# Editing a minibinder against an XRE family regulator

The target is an XRE family transcriptional regulator from Pseudomonadota: MSAASSVASVEQYKSALLALRDKNLPSSHFAMLRAQCRAPDTAITATQLAEAVGYESYHAANLQYGTLAFNLAGILGFTPQLMHRDGSLCWWTTLSVAGEGAAYEDAQQFHFVMRPELVQALREMRWA

The starting binder is a helical miniprotein of 73 residues: MSYFDEERERYISAVERFIERHEGEDDATLDRAYEKFVDGNEEPLDSVFSPEEVKEILSEGSRRVREYKRRRR

Computed backbone of the complex, before any changes:
């Protein structure tokens, strides 16, 4: 099972996002969702997230994006299938798929590409 | 399932092409260029891989550069 598999329906995302809001969704996490959804092709790098929200580094953006994803996954009942060698889960797959492979030679960045059901949920709720 | 294996191979292949592009440069020039190559790839690697995986991947890339320097002497 790849990171490209569907996580949730549009309606499941909407319900989970409202539940997340009721659990004190940080304004920076809301800003990350909005920034990515508004980005071209809904594709965004950790550096772009940090710039959009005001995090001090891409490391902070990766951490916070993962935390947001973890919290949403908990509400959705989603367990990522993509796992690192140490057993830790790739929580970002709750929100996104990997953009087309990084061309490390060409200094292209890794992009999170927001899942279409989440994009639709955010737009219909007017969060983005 | 093979996503990480494919991404690891992409990075290592990029290191091999880096070596090819810098063939014939002296060690100091090569080392400065390699440092920039690694620095430019920190974010992509950190976004894809766990810290332990990044350490292993970077170690393998560095090993290939050292082997190239050894062979050309």
């Amino acid at each position: 099972m790849s990171a490209a598999s569907s996580v949730a329906s549009v309606e499941q995302y909407k319900s989970a996002l409202l539940a997340l809001r009721d659990k004190n969704l940080p304004s920076s996490h809301f800003a990350m969702l909005r920034a990515q959804c508004r980005a071209p092709d809904t594709a965004i790098t950790a550096t772009q997230l940090a710039e959009a929200v005001g995090y001090e580094s891409y490391h902070a953006a990766n951490l916070q994006y993962g935390t947001l994803a973890f919290n949403l996954a908990g509400i959705l009942g989603f367990t990522p299938q993509l796992m690192h060698r140490d057993g830790s889960l790739c929580w970002w797959t709750t929100l996104s798929v990997a953009g087309e492979g990084a061309a490390y030679e060409d200094a292209q960045q890794f992009h999170f590409v927001m899942r279409p059901e989440l994009v639709q949920a955010l737009r219909e709720m007017r969060w983005a | 399932m093979s996503y990480f294996d494919e991404e690891r191979e992409r990075y290592i292949s990029a290191v091999e092409r880096f070596i090819e592009r810098h063939e014939g440069e002296d060690d100091a020039t090569l080392d400065r260029a390699y440092e920039k190559f690694v620095d430019g790839n920190e974010e992509p690697l950190d976004s894809v891989f766990s810290p332990e995986e990044v350490k292993e991947i970077l170690s393998e890339g560095s090993r290939r550069v050292r082997e190239y320097k050894r062979r050309r002497r």

The target site combines helical residues such as Thr47, Tyr58 and Tyr104 with loops running from Leu82 to Asp86 and from Ala107 to Phe110. Every structure and outcome here is a model's prediction, untested by experiment. Each candidate makes one edit to the baseline, the best design so far.

## Along the binder's first and second helices

Y11F removes the hydroxyl from Tyr11 in binder helix 1. The starting design has no reliable placement on the target, so its contacts are unknown. True or false: this candidate and the baseline bind about equally?

Prediction: false, the candidate binds worse. Its placement is also uncertain, so the contacts offer no explanation.

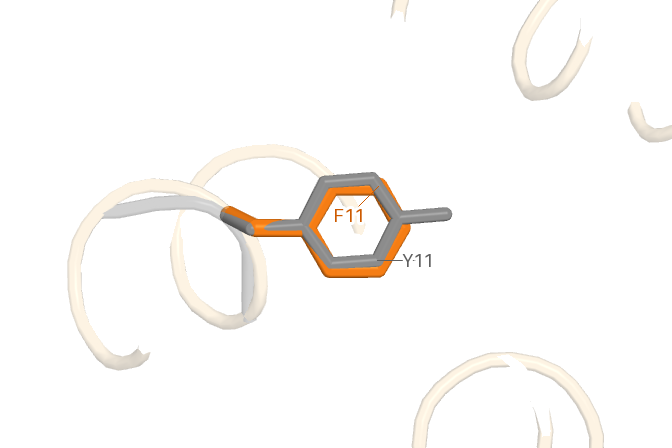
Y11F, with the old binder overlaid on the new pose and no target residue close enough to draw; close-ups show old side chains in gray, new ones in orange and target residues in blue. In every panel, a dashed line is a polar contact in that particular model; the discussion ignores those that don't recur across predictions.

V48L lengthens a hydrophobic side chain in binder helix 2. Is it likely to make the binder stickier?

Prediction: no, likely unchanged. The binder still finds no clear position, and Val48 stays.

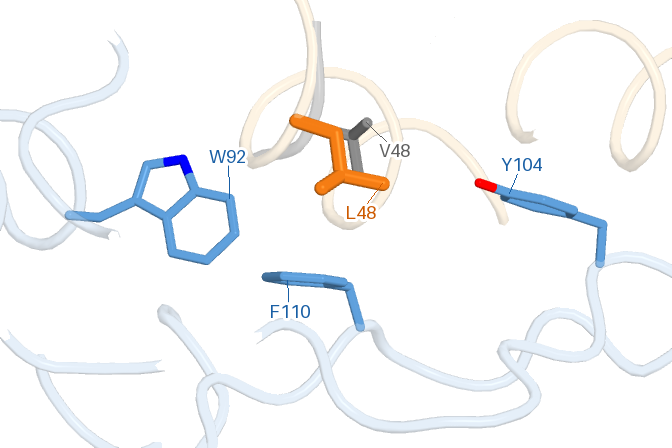
V48L with the target's Trp92, Tyr104 and Phe110.

E43M swaps an acid in binder helix 2 for flexible, nonpolar methionine. What does it do to the strength of the complex?

Prediction: it weakens it. With neither design placed reliably, no particular contact can be blamed.

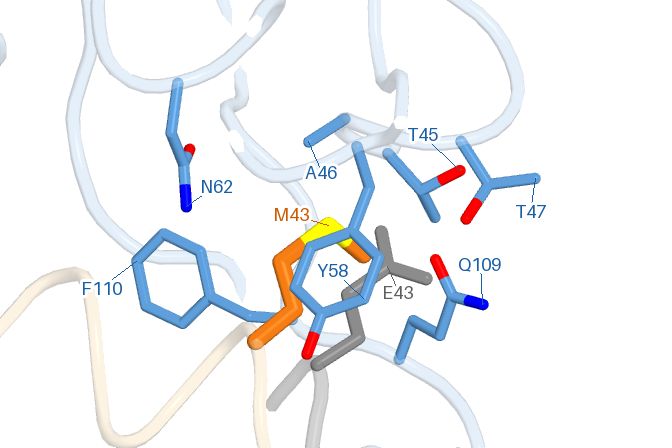
E43M with target residues including Thr47, Tyr58 and Gln109.

E43Y puts an aromatic ring at the same position. Would it be true to say that it binds about as well as the baseline?

Prediction: no, it binds worse. Tyrosine offers a broad surface and a hydroxyl, but the docking remains unresolved.

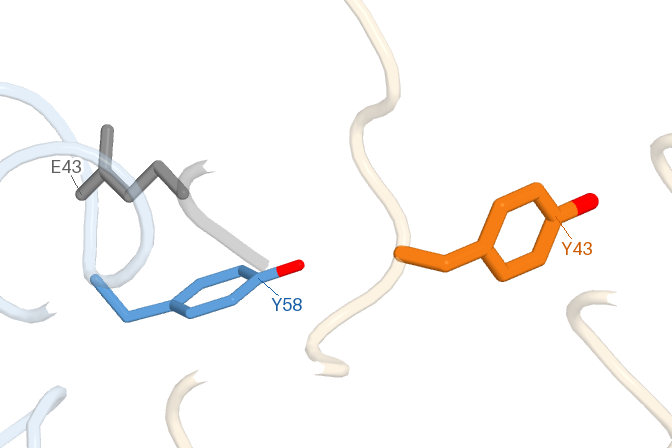
E43Y with the target's Tyr58, the old binder overlaid on the new pose.

N41Y replaces a small amide in binder helix 2 with tyrosine. Should the binder become stickier?

Prediction: no, likely less sticky. The added bulk brings no dependable pose, and the cause is unclear.

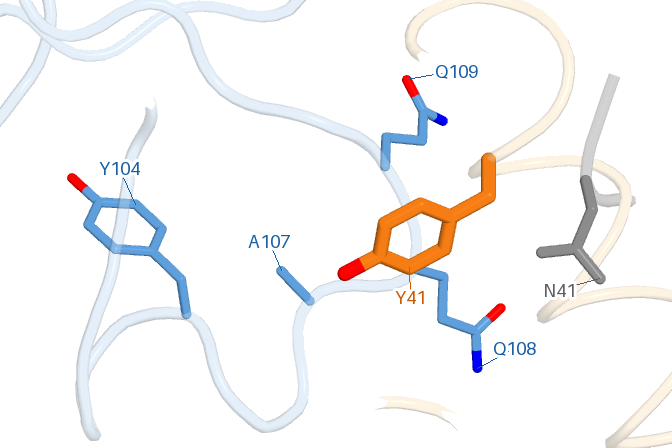
N41Y with the target's Tyr104, Ala107, Gln108 and Gln109.

E43L trades the binder's Glu43 for leucine, a hydrophobic residue at home in helices. How does the strength of the complex respond?

Prediction: it drops. The placement stays uncertain, though the results so far suggest that a greasier side chain is no help here.

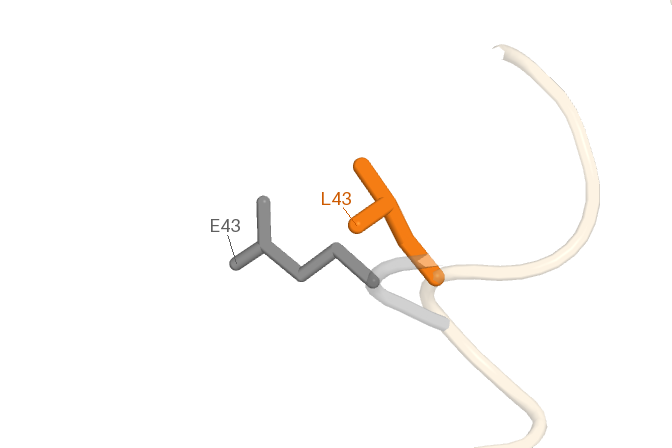
E43L, with the old binder overlaid on the new pose and no target residue within drawing range.

E43D keeps that position's negative charge but shortens the side chain by one carbon. True or false: binding stays about the same?

Prediction: false, it gets worse. Charge alone appears insufficient. Reach may matter, or aspartate's poorer fit to a helix, but there is no trustworthy pose to check against.

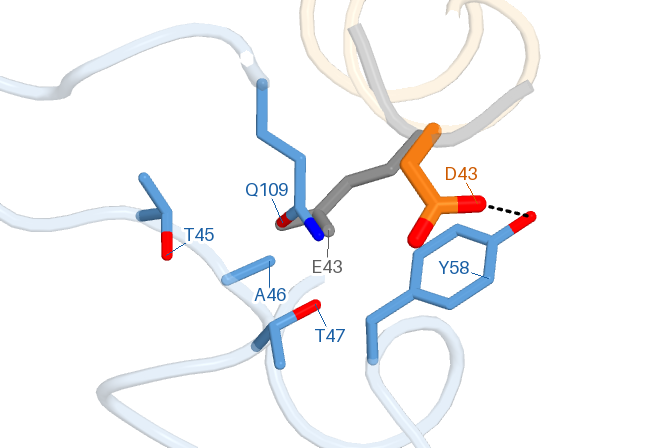
E43D with target residues including Ala46, Thr47 and Tyr58.

R17D turns a long, positive side chain in binder helix 1 into a short, negative one. Is a stickier binder likely?

Prediction: no, likely a less sticky one. The docking is again too uncertain to show why, and the starting design remains the baseline.

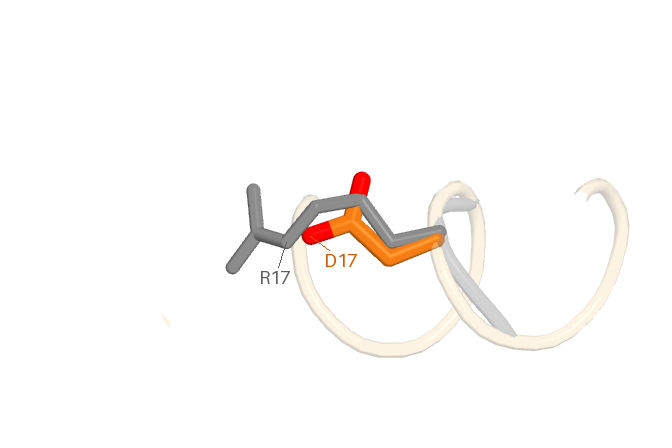
R17D, with the old binder overlaid on the new pose and no target residue near enough to show.

E35Q replaces an acid in binder helix 2 with a neutral amide of similar size. What does this do to the complex?

Prediction: it strengthens it, and E35Q joins the baseline. The binder now takes a defined position, yet Gln35 makes no consistent contact with the target. The benefit is presumably indirect, perhaps through the binder's overall charge or helix stability.

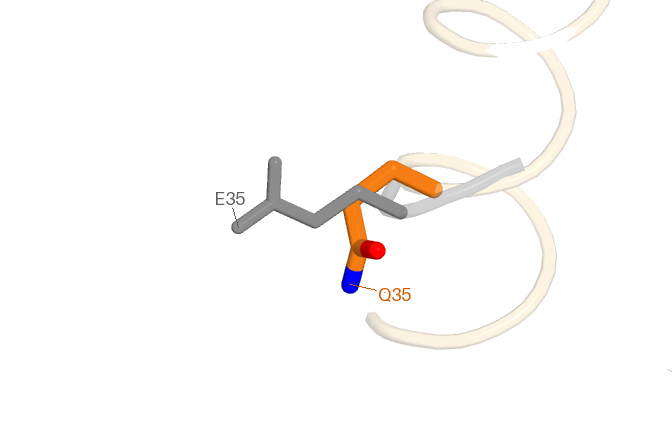
E35Q, with no target residue close enough to draw.

## Around the target's Tyr104 and Tyr58

P44R replaces a proline in binder helix 2 that rests against the target's Tyr104, Gln109 and Phe110. True or false: candidate and baseline bind about equally?

Prediction: false, the candidate binds far better and becomes the baseline. Arg44 still lies against Tyr104 and Phe110. It also hydrogen bonds to Tyr104 and the backbone of the target's Ala102, while its own backbone bonds to Gln109. Elsewhere, the binder's Glu7 and Phe37 settle against Tyr104, and its Gly40 gains a backbone hydrogen bond to Gln109.

Arginine probably suits this spot because its long stem can cover aromatic rings while its tip donates hydrogen bonds. Removing proline, which lacks a backbone NH, may also help the helix.

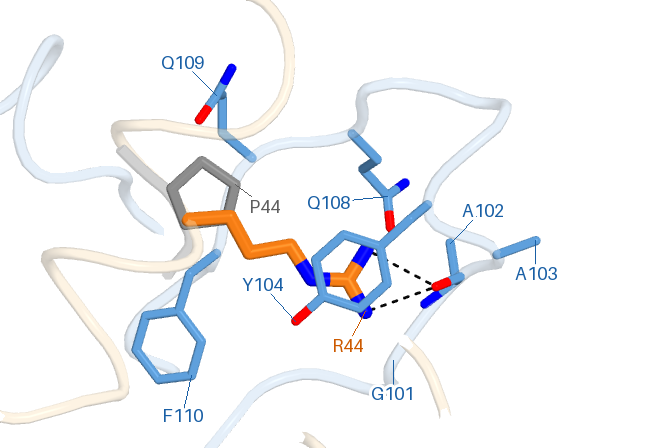
P44R with target residues including Ala102, Tyr104, Gln109 and Phe110.

E42D shortens an acid in binder helix 2 that only grazes the target's Tyr58. Will the binder be stickier?

Prediction: no, likely unchanged, so Glu42 stays. Asp42 brushes Tyr58 just as lightly, which suggests that this position contributes little with either acid.

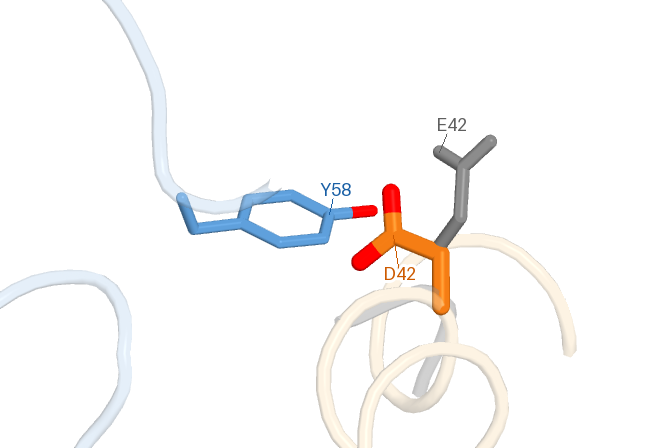
E42D with the target's Tyr58.

E7K reverses the charge of Glu7 in binder helix 1, which hydrogen bonds to the target's Tyr104 and leans against it. What happens to the strength of the complex?

Prediction: it falls sharply, and the binder loses its defined position. Glutamate can accept a hydrogen bond from a tyrosine hydroxyl, whereas charged lysine cannot. That loss is a plausible cause, though the charge reversal could have wider effects.

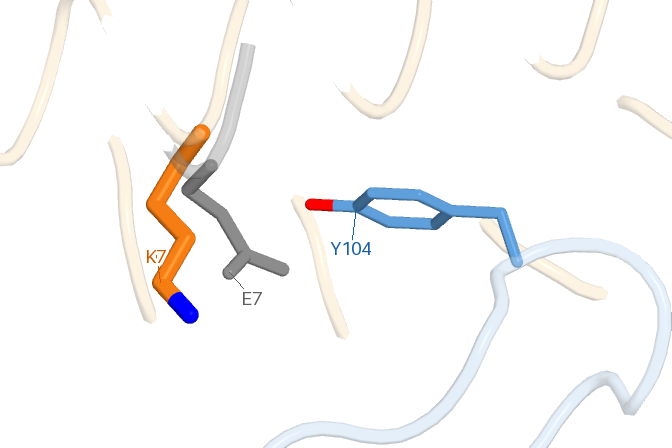
E7K with the target's Tyr104.

Y11L substitutes leucine for the binder's Tyr11, which sits against the target's Tyr104. True or false: the two designs bind about equally?

Prediction: true, and Tyr11 stays. Leu11 also touches Tyr104, although the binder's Glu7 no longer packs there. A ring seems dispensable in this baseline. That leaves Y11F unexplained, but it was tried on the starting design, before a clear pose existed.

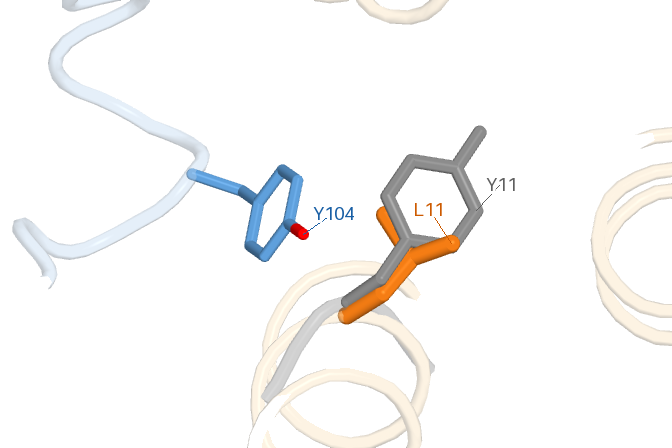
Y11L with the target's Tyr104.

## The binder's N-terminus and the target's Leu82 loop

Y3I puts branched isoleucine in place of Tyr3 in binder helix 1, which contacts the target's Met1, Leu82 and Ala98. Is this likely to make the binder stickier?

Prediction: no, likely less sticky, so Tyr3 stays. Ile3 keeps Met1 and Leu82 but misses Ala98, and the salt bridge from the binder's Glu56 to the target's Arg85 disappears. Tyrosine's longer reach may help seat the binder.

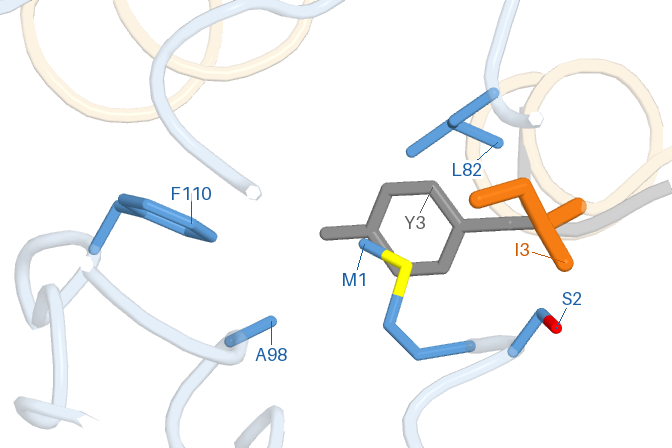
Y3I with target residues including Met1, Leu82 and Ala98.

F4L shrinks the binder's neighboring Phe4, which lies against the target's Leu82, Met83, His84 and Cys90. What does it do to the strength of the complex?

Prediction: it strengthens it, and F4L is carried forward. Leu4 retains only Leu82 and His84, and the backbone hydrogen bond from the binder's Gly40 to the target's Gln109 is lost. These losses do not explain the gain. Leucine may fit the loop more comfortably, but that is a guess.

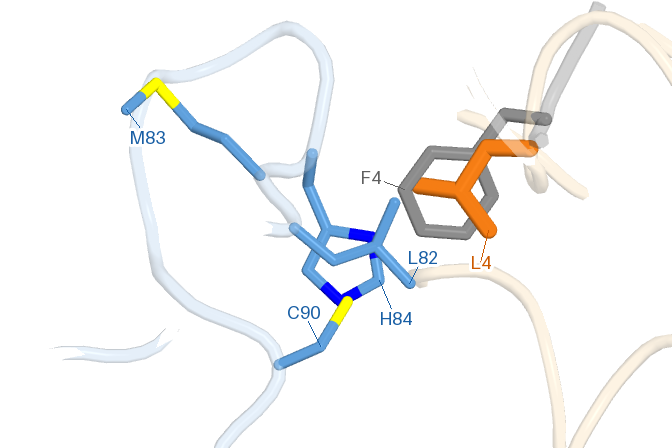
F4L with the target's Leu82, Met83, His84 and Cys90.

## Beside the target's Thr47

E43Q neutralizes the binder's Glu43. In the current baseline, this acid hydrogen bonds to the target's Thr47 side chain and the backbone of Ala46 and Thr47, and nestles against Tyr58 and Gln109. True or false: binding is about equal with and without the edit?

Prediction: true, so Glu43 stays. Gln43 keeps the packing but moves its hydrogen bonds to Gln109 and the backbone of the target's Phe110. The binder's Arg44 also comes to rest against Gln109.

A polar side chain of glutamate's length may matter more than charge. That would fit the poorer predictions for methionine, tyrosine, leucine and aspartate, although those were made on the starting design.

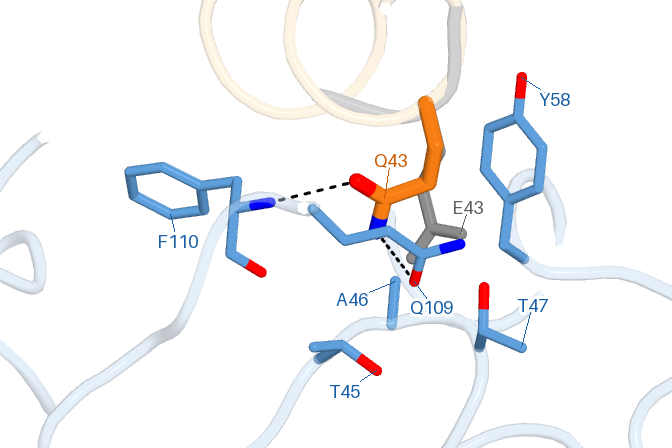
E43Q with target residues including Ala46, Thr47, Gln109 and Phe110.

## The whole interface

The best design carries F4L, E35Q and P44R: MSYLDEERERYISAVERFIERHEGEDDATLDRAYQKFVDGNEERLDSVFSPEEVKEILSEGSRRVREYKRRRR

It is predicted to bind far better than the starting design, with a confidently modelled interface.

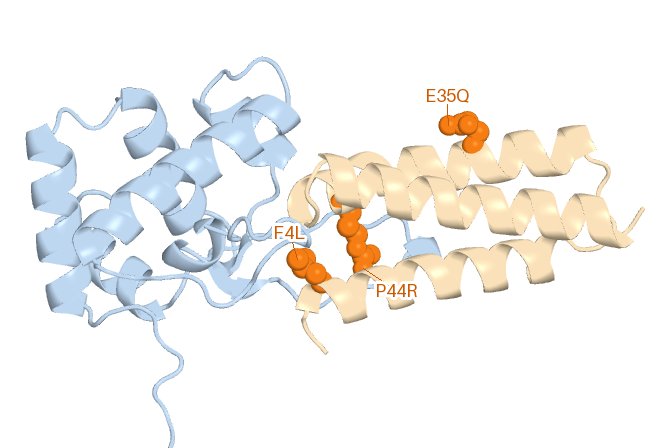
The final complex, with the target in pale blue, the binder in pale orange and the side chains that differ from the start as orange spheres.

## What this target wants from a binder

The predictions favor surrounding the target's Tyr104. At binder position 44, that means arginine, which combines aromatic packing with hydrogen bonds. At position 7 they favor glutamate as a hydrogen bond acceptor, and at position 11 either tyrosine or leucine serves. The binder's Arg10, Phe37, Asn41 and Leu45 complete the enclosure.

Near the target's Leu82, the predictions favor tyrosine at binder position 3 and leucine at position 4. Position 43 takes glutamate or glutamine, and position 35, away from the contacts, does better with glutamine than glutamate.

The modelled interface also includes salt bridges from the binder's Arg17 and Arg21 to the target's Glu105, and from its Glu56 to Arg85. The binder's Asp46, Ser47 and Glu53 hydrogen bond to the target's Tyr58, Asn62 and His84, respectively. Most of these positions were never edited, so their individual worth is unknown.

Above all, the predictions argue against lysine at binder position 7 and proline at 44. They also disfavor isoleucine at 3 and, judging from the uncertainly placed starting design, phenylalanine at 11, aspartate at 17, tyrosine at 41, and hydrophobic, aromatic or shortened side chains at 43.